# Tuning a minibinder against hemerythrin subunit 2

The starting design is a 67-residue minibinder with three helices, and it has no reliable pose on its target, hemerythrin subunit 2 from annelid worms.

Target sequence: MGFPIPDPYVWDPSFRIFYSIIDDEHKTLFNGIFHLGHDDSADNLAELRRCTGKHFLNEQVLMQDSQYAGYAEHVRAHDGFIHQLDNWHGDVKWAKNWLVNHIKTIDFKYKGKI

Starting binder: QSEREREREAFLAEINAMIDRPPSSEEEVIREFEELKKKAPKQYPKVADWLERYRKDQLQFIKDKNQ

Modelled complex:
Amino acid sequence: MGFPIPDPYVWDPSFRIFYSIIDDEHKTLFNGIFHLGHDDSADNLAELRRCTGKHFLNEQVLMQDSQYAGYAEHVRAHDGFIHQLDNWHGDVKWAKNWLVNHIKTIDFKYKGKI
Amino acid sequence: QSEREREREAFLAEINAMIDRPPSSEEEVIREFEELKKKAPKQYPKVADWLERYRKDQLQFIKDKNQ
Repeated sequence: MGFPIPDPYVWDPSFRIFYSIIDDEHKTLFNGIFHLGHDDSADNLAELRRCTGKHFLNEQVLMQDSQYAGYAEHVRAHDGFIHQLDNWHGDVKWAKNWLVNHIKTIDFKYKGKI
Repeated sequence: QSEREREREAFLAEINAMIDRPPSSEEEVIREFEELKKKAPKQYPKVADWLERYRKDQLQFIKDKNQ
């Protein structure tokens, strides 16, 4: 049982966590996964990797600077997604589900704490 | 804003600027990586790991594009 996957795959306000920089970065991840699903090209994968790295770095620094208790669990989730991008086999459905569930379960936990 | 927060924000702005406009030659990648590595706040050990991964990814991207 998971959260509904948007179709079309686009960020919507149900994903808002009210940290404007983070919400904007989430939009780029939705966009990157959307384009990769329509064209599984090296350029689109590289763009998703770039947006992902930027977002995970910024989010992890905020969590670490705030001494967020869930930091280690959150980093493990991020490392798992990066591993899949490093070994990308075209499983766009997995990536769509991962991002939706990551935001609504793991990211939502830090609201008001970072 | 504390001095630590301003230092963090300035450093992250430099990283984000590099990500948004990546170096396009191997020499530039190596030089900019080393400059950012020297500036990395020591309290953020994952930043060093991220910088090393970025360096490898960008070097590979340049190599692939030149073929």

All structures and outcomes here are computed, and none is confirmed by experiment. Each variant is compared with the parent, the best design so far, and every swap is in the binder.

## 1. K46Q

Is the K46Q variant predicted to bind more poorly than the parent?

Result: No, about equally. Removing this helix 3 charge leaves the binder without a settled pose, and the parent stays.

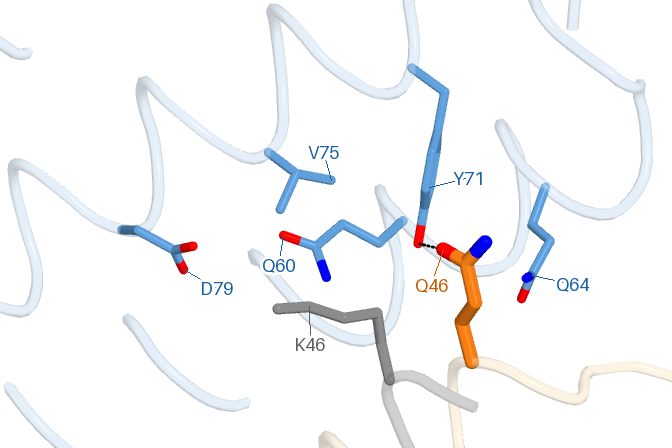
K46Q near target Gln60, Gln64 and Tyr71, with the old side chain gray, the new one orange and target residues blue. Here and below, any dashes link polar atoms that lie close in one sampled model; the description keeps to bonds found in a majority of the models.

## 2. D57F

Would D57F be expected to raise or lower binding?

Result: Neither. An aromatic ring in place of this helix 3 acid still gives no dependable pose, so the swap is dropped.

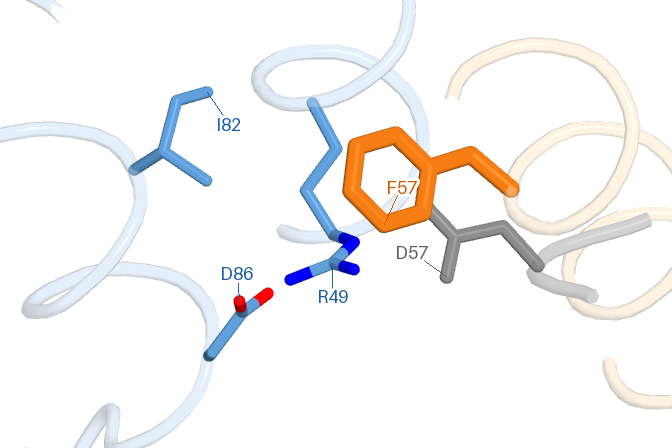
D57F beside target Arg49, Ile82 and Asp86.

## 3. Y44Q

Does Y44Q make a better binder?

Result: No, a worse one by prediction. The loop before helix 3 loses an aromatic ring, but neither design docks reliably, so contacts cannot explain the decline.

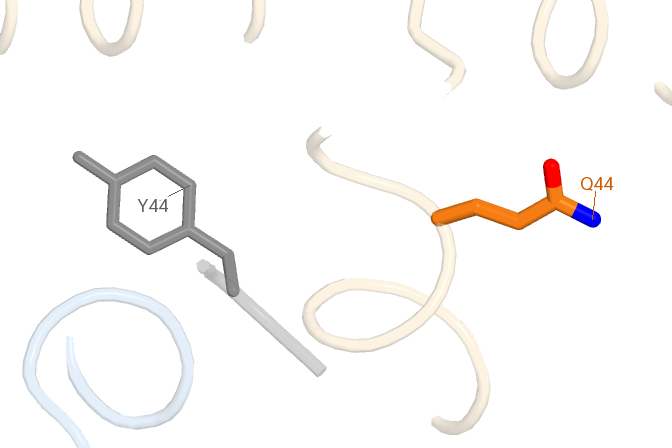
Y44Q, with the old binder laid onto the new pose and no target residue close enough to draw.

## 4. P22D

What would you expect from P22D?

Result: Expect weaker binding. A flexible acid replaces a rigid proline in the loop after helix 1, with no trustworthy pose to show why this hurts.

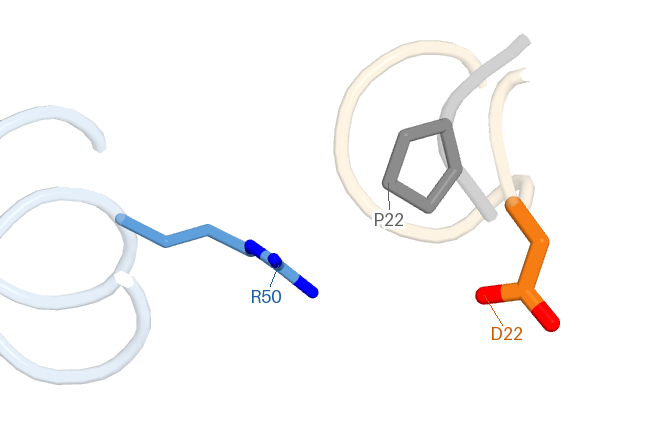
P22D near target Arg50.

## 5. L12K, N16L, D20E and Q43L

What is the verdict on L12K, N16L and D20E in helix 1, with Q43L in a loop?

Result: Unfavorable, with weaker predicted binding. The pose remains uncertain, and no swap can be singled out.

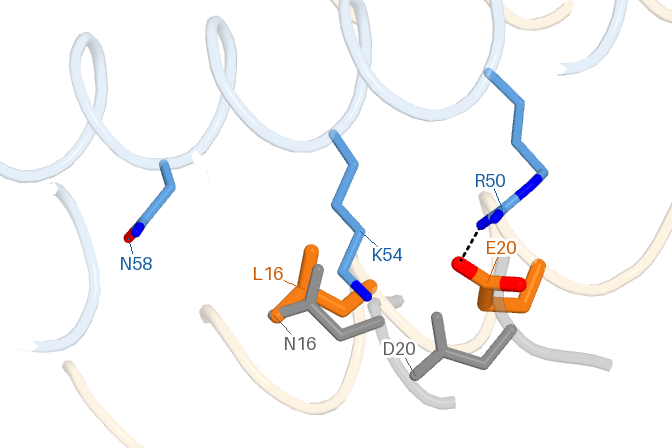
N16L and D20E near target Arg50, Lys54 and Asn58.

## 6. P22R and K46G

Is a variant with P22R and K46G predicted to bind more poorly than the parent?

Result: No, more strongly, and it becomes the parent. A credible pose emerges, with the loop's Arg22 forming a salt bridge to target Glu47 and lying against target Arg50 despite their like charges. Gly46 in helix 3 only grazes target Gln64. Either the new charge pair or the reduced bulk could be responsible.

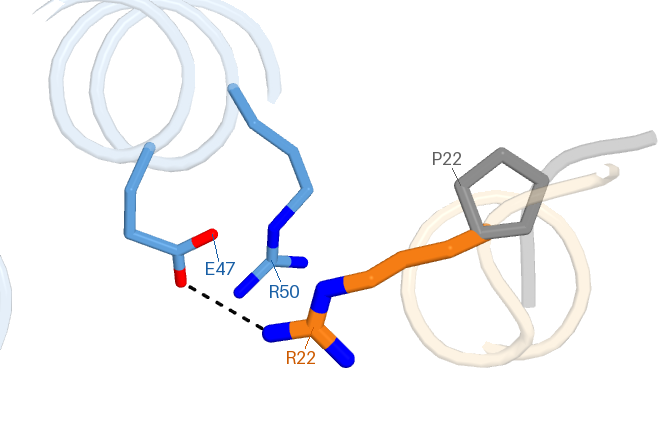
P22R beside target Glu47 and Arg50.

## 7. W50K

Relative to the parent, would W50K be expected to raise or lower binding?

Result: Raise it, and the swap is kept. In helix 3, Trp50 rests on target Gly53 and Leu57 and hydrogen-bonds to the Gly53 backbone. Lys50 instead lays its chain along target Leu57 and Ile82 and pairs with Asp79.

Binder Leu51 also reaches target Leu57, and binder Asp57 no longer crowds the like-charged target Asp86. A slimmer side chain may let the helix seat better.

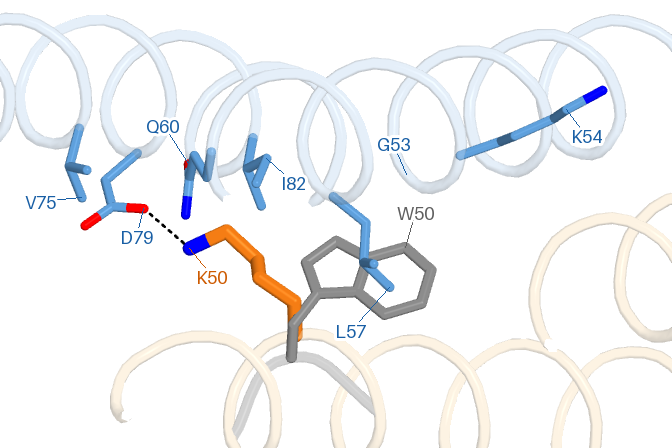
W50K among target Gly53, Leu57, Asp79 and Ile82.

## 8. P45S

Does P45S improve the binder?

Result: No, predicted binding weakens. Pro45, at the start of helix 3, brushes target Gln64, whereas serine makes no lasting contact and the pose moves. Binder Leu12 and Val47 gain packing on target Leu62 and Val61, but binder Ile19 and Asp20 lose hold of target Arg50. The cost may lie in this repositioning, and the parent stays.

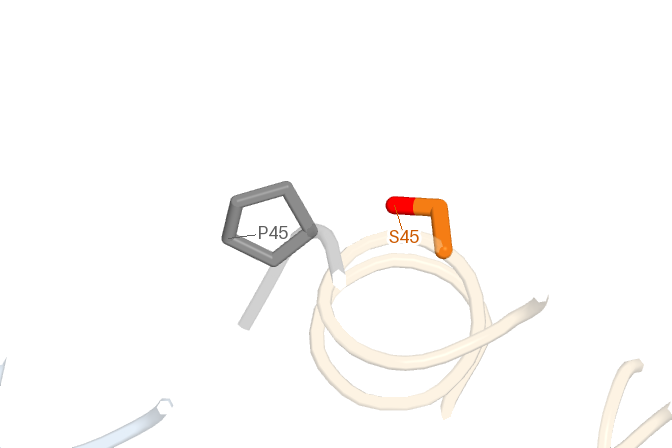
P45S, with the old binder laid onto the new pose and no target residue within drawing range.

## 9. Q58E

What would you expect if Q58E were applied?

Result: Expect weaker binding. Gln58 in helix 3 has no stable partner, while Glu58 forms a salt bridge with target Arg50. However, that arginine loses its bridge to binder Asp20 and its packing with Ile19. The swap appears to exchange one charge pair for another, and it is set aside.

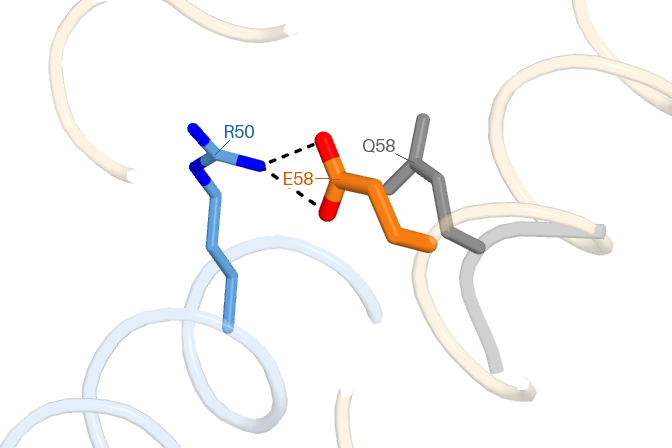
Q58E beside target Arg50.

## 10. E35R, R53K, Q58E and F61Y

What is the verdict on E35R, R53K, Q58E and F61Y together?

Result: Favorable, with stronger predicted binding, and all four carry forward. Position 35 in helix 2 has no steady target contact either way. In helix 3, Lys53 keeps the arginine's bridge to target Asp86 but loses its packing on Ile82. Tyr61 rests on target Ala46 as phenylalanine does, and Glu58 only skims target Arg50.

Elsewhere, binder Phe11, Leu12 and Tyr54 gain packing on target Val61, Leu62 and Gly53, while binder Asp20 and Asp57 lose salt bridges. Added packing may outweigh those losses, but no single swap earns the credit.

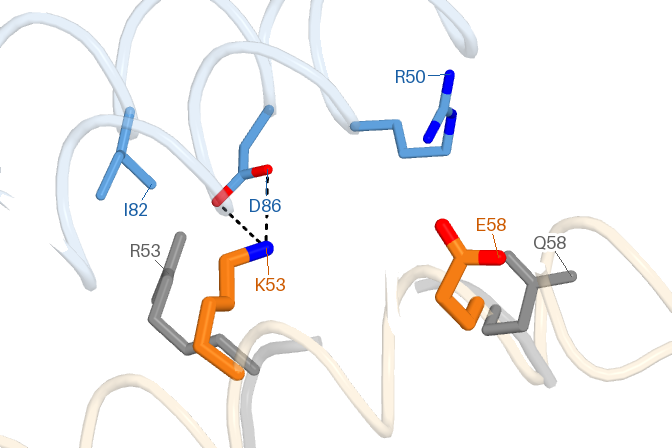
R53K and Q58E with target Arg50, Ile82 and Asp86.

## 11. P45S

On the present parent, is P45S predicted to weaken binding?

Result: No, it strengthens it greatly and is kept. Serine, like proline, only grazes target Gln64. But the neighboring Gly46 backbone gains a hydrogen bond to target Tyr71, and binder Tyr54 gains one to target Arg50, while binder Leu12, Asn16 and Tyr44 each give up some packing.

Replacing proline probably frees the start of helix 3 to adjust. Given variant 8, whether that helps seems to depend on the surrounding sequence.

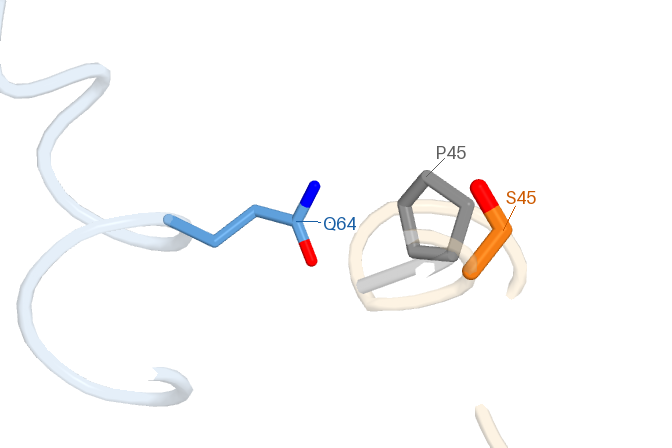
P45S beside target Gln64.

## 12. Q43T and Y44R

Would Q43T with Y44R be expected to raise or lower binding?

Result: Lower it sharply, with no reliable pose left. In the parent's loop, Gln43 scarcely meets target Gln64, but Tyr44 lies against target Val61 and Asp65 and hydrogen-bonds to the latter. Losing the ring is the likelier cause, in keeping with Y44Q, though this variant does not isolate it.

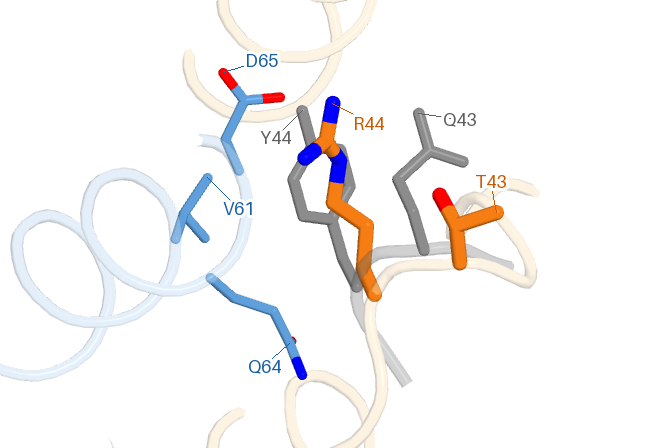
Q43T and Y44R laid onto the earlier pose, near target Val61, Gln64 and Asp65.

## 13. K50A

Does K50A make a better binder?

Result: No, it is predicted to be about the same, so lysine stays. Alanine keeps contact with target Gln60 but gives up Leu57, Ile82 and the Asp79 bridge. Binder Arg8 and Leu12 gain contacts as Ile19 and Tyr44 lose some. The bridge thus looks dispensable, suggesting that W50K helps largely by removing bulk.

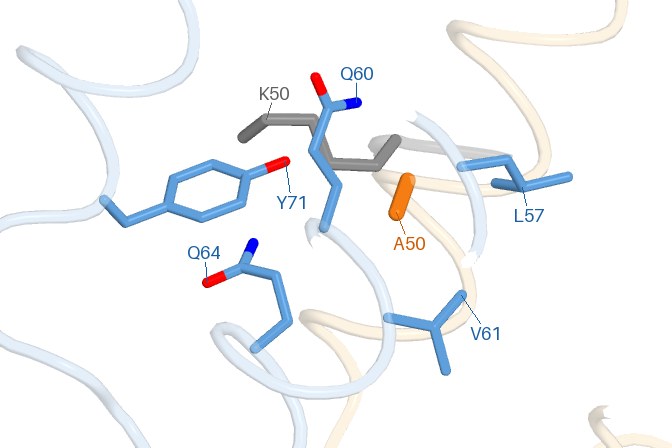
K50A near target Leu57 and Gln60, with the old binder laid onto the new pose.

## 14. R4F, L12F, K50N and K65P

What would you expect from R4F, L12F, K50N and K65P?

Result: Expect much weaker binding and no settled pose. The swaps remove salt bridges from Arg4 in helix 1 to target Asp65, and from Lys50 and Lys65 in helix 3 to target Asp79 and Asp43. They also enlarge Leu12, which sits against target Asn58 and Val61, and put proline in a helix. Several of these changes could contribute.

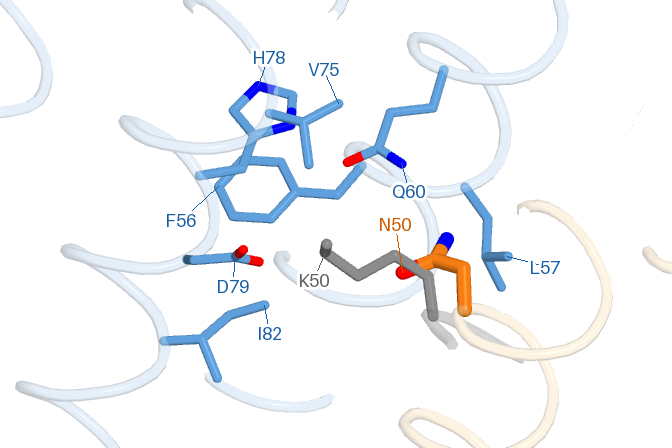
K50N laid onto the earlier pose, near target Leu57, Gln60, Asp79 and Ile82.

## 15. V47M

What is the verdict on V47M?

Result: Strongly unfavorable in the prediction, and the pose becomes uncertain. Val47 in helix 3 nestles against target Gln60 and Val61. Methionine is also hydrophobic, but is probably too long for this spot.

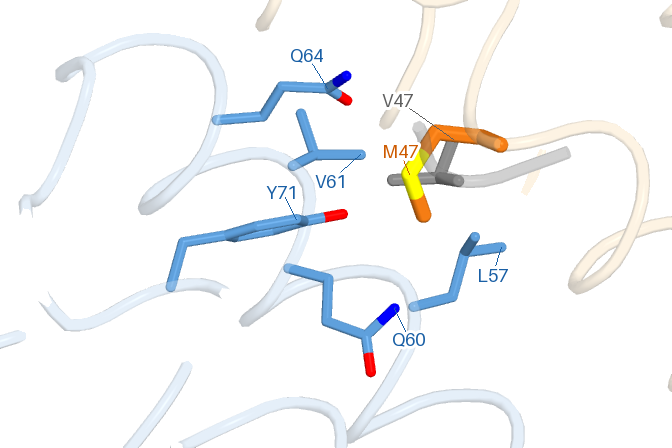
V47M among target Leu57, Gln60, Val61 and Gln64.

## 16. L12V, I15Q, D20Y and S45T

Is a variant with L12V, I15Q, D20Y and S45T predicted to bind more poorly than the parent?

Result: Yes, far more poorly, with no dependable pose. In helix 1, the swaps shorten Leu12, make Ile15 polar beside target Leu57 and Val61, and remove Asp20's bridge to target Lys54. Thr45 adds branching at the start of helix 3. Their effects cannot be separated.

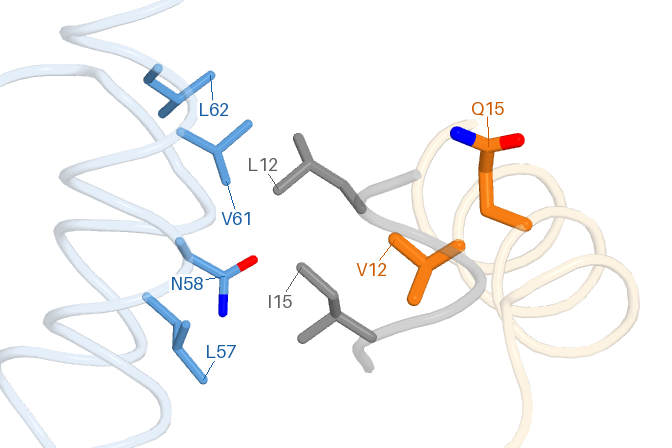
L12V and I15Q laid onto the earlier pose, near target Leu57, Asn58, Val61 and Leu62.

## What this target wants

The best design is variant 11, carrying P22R, E35R, P45S, K46G, W50K, R53K, Q58E and F61Y. It has a confident modelled interface and is predicted to bind far better than the start.

Final binder: QSEREREREAFLAEINAMIDRRPSSEEEVIREFERLKKKAPKQYSGVADKLEKYRKDELQYIKDKNQ

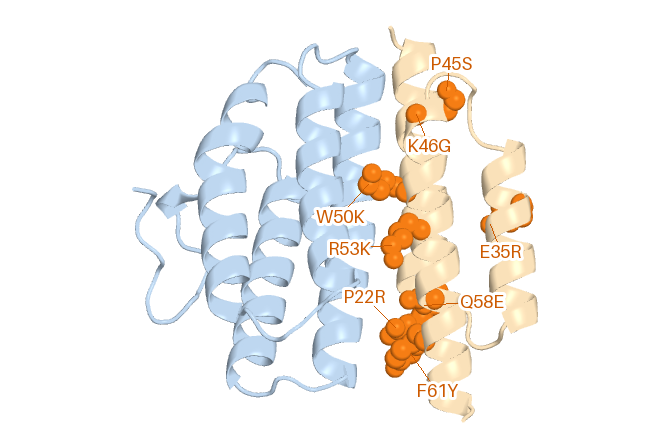
The final complex, with the target pale blue, the binder pale orange and side chains that differ from the start as orange spheres.

The predictions favor close-fitting nonpolar cover over target Leu57 and Val61, supplied by binder Phe11, Leu12, Val47 and Leu51 and the rings of Tyr44 and Tyr54. Those tyrosines also hydrogen-bond to target Asp65 and Arg50. Small residues suit the start of helix 3, where Gly46's backbone bonds to target Gln64 and Tyr71, although Ser45 helps only in the later sequence. Position 50 accepts lysine or alanine.

Around this patch, the model pairs binder Arg4 and Arg8 with target Asp65, Lys53 with Asp86, and Lys65 with Asp43. Binder Asp20 and Glu58 meet target Lys54 and Arg50. The individual worth of these pairs is mostly untested.

The predictions argue against tryptophan at 50, methionine at 47, losing the ring at 44, and assuming that a new salt bridge is a net gain.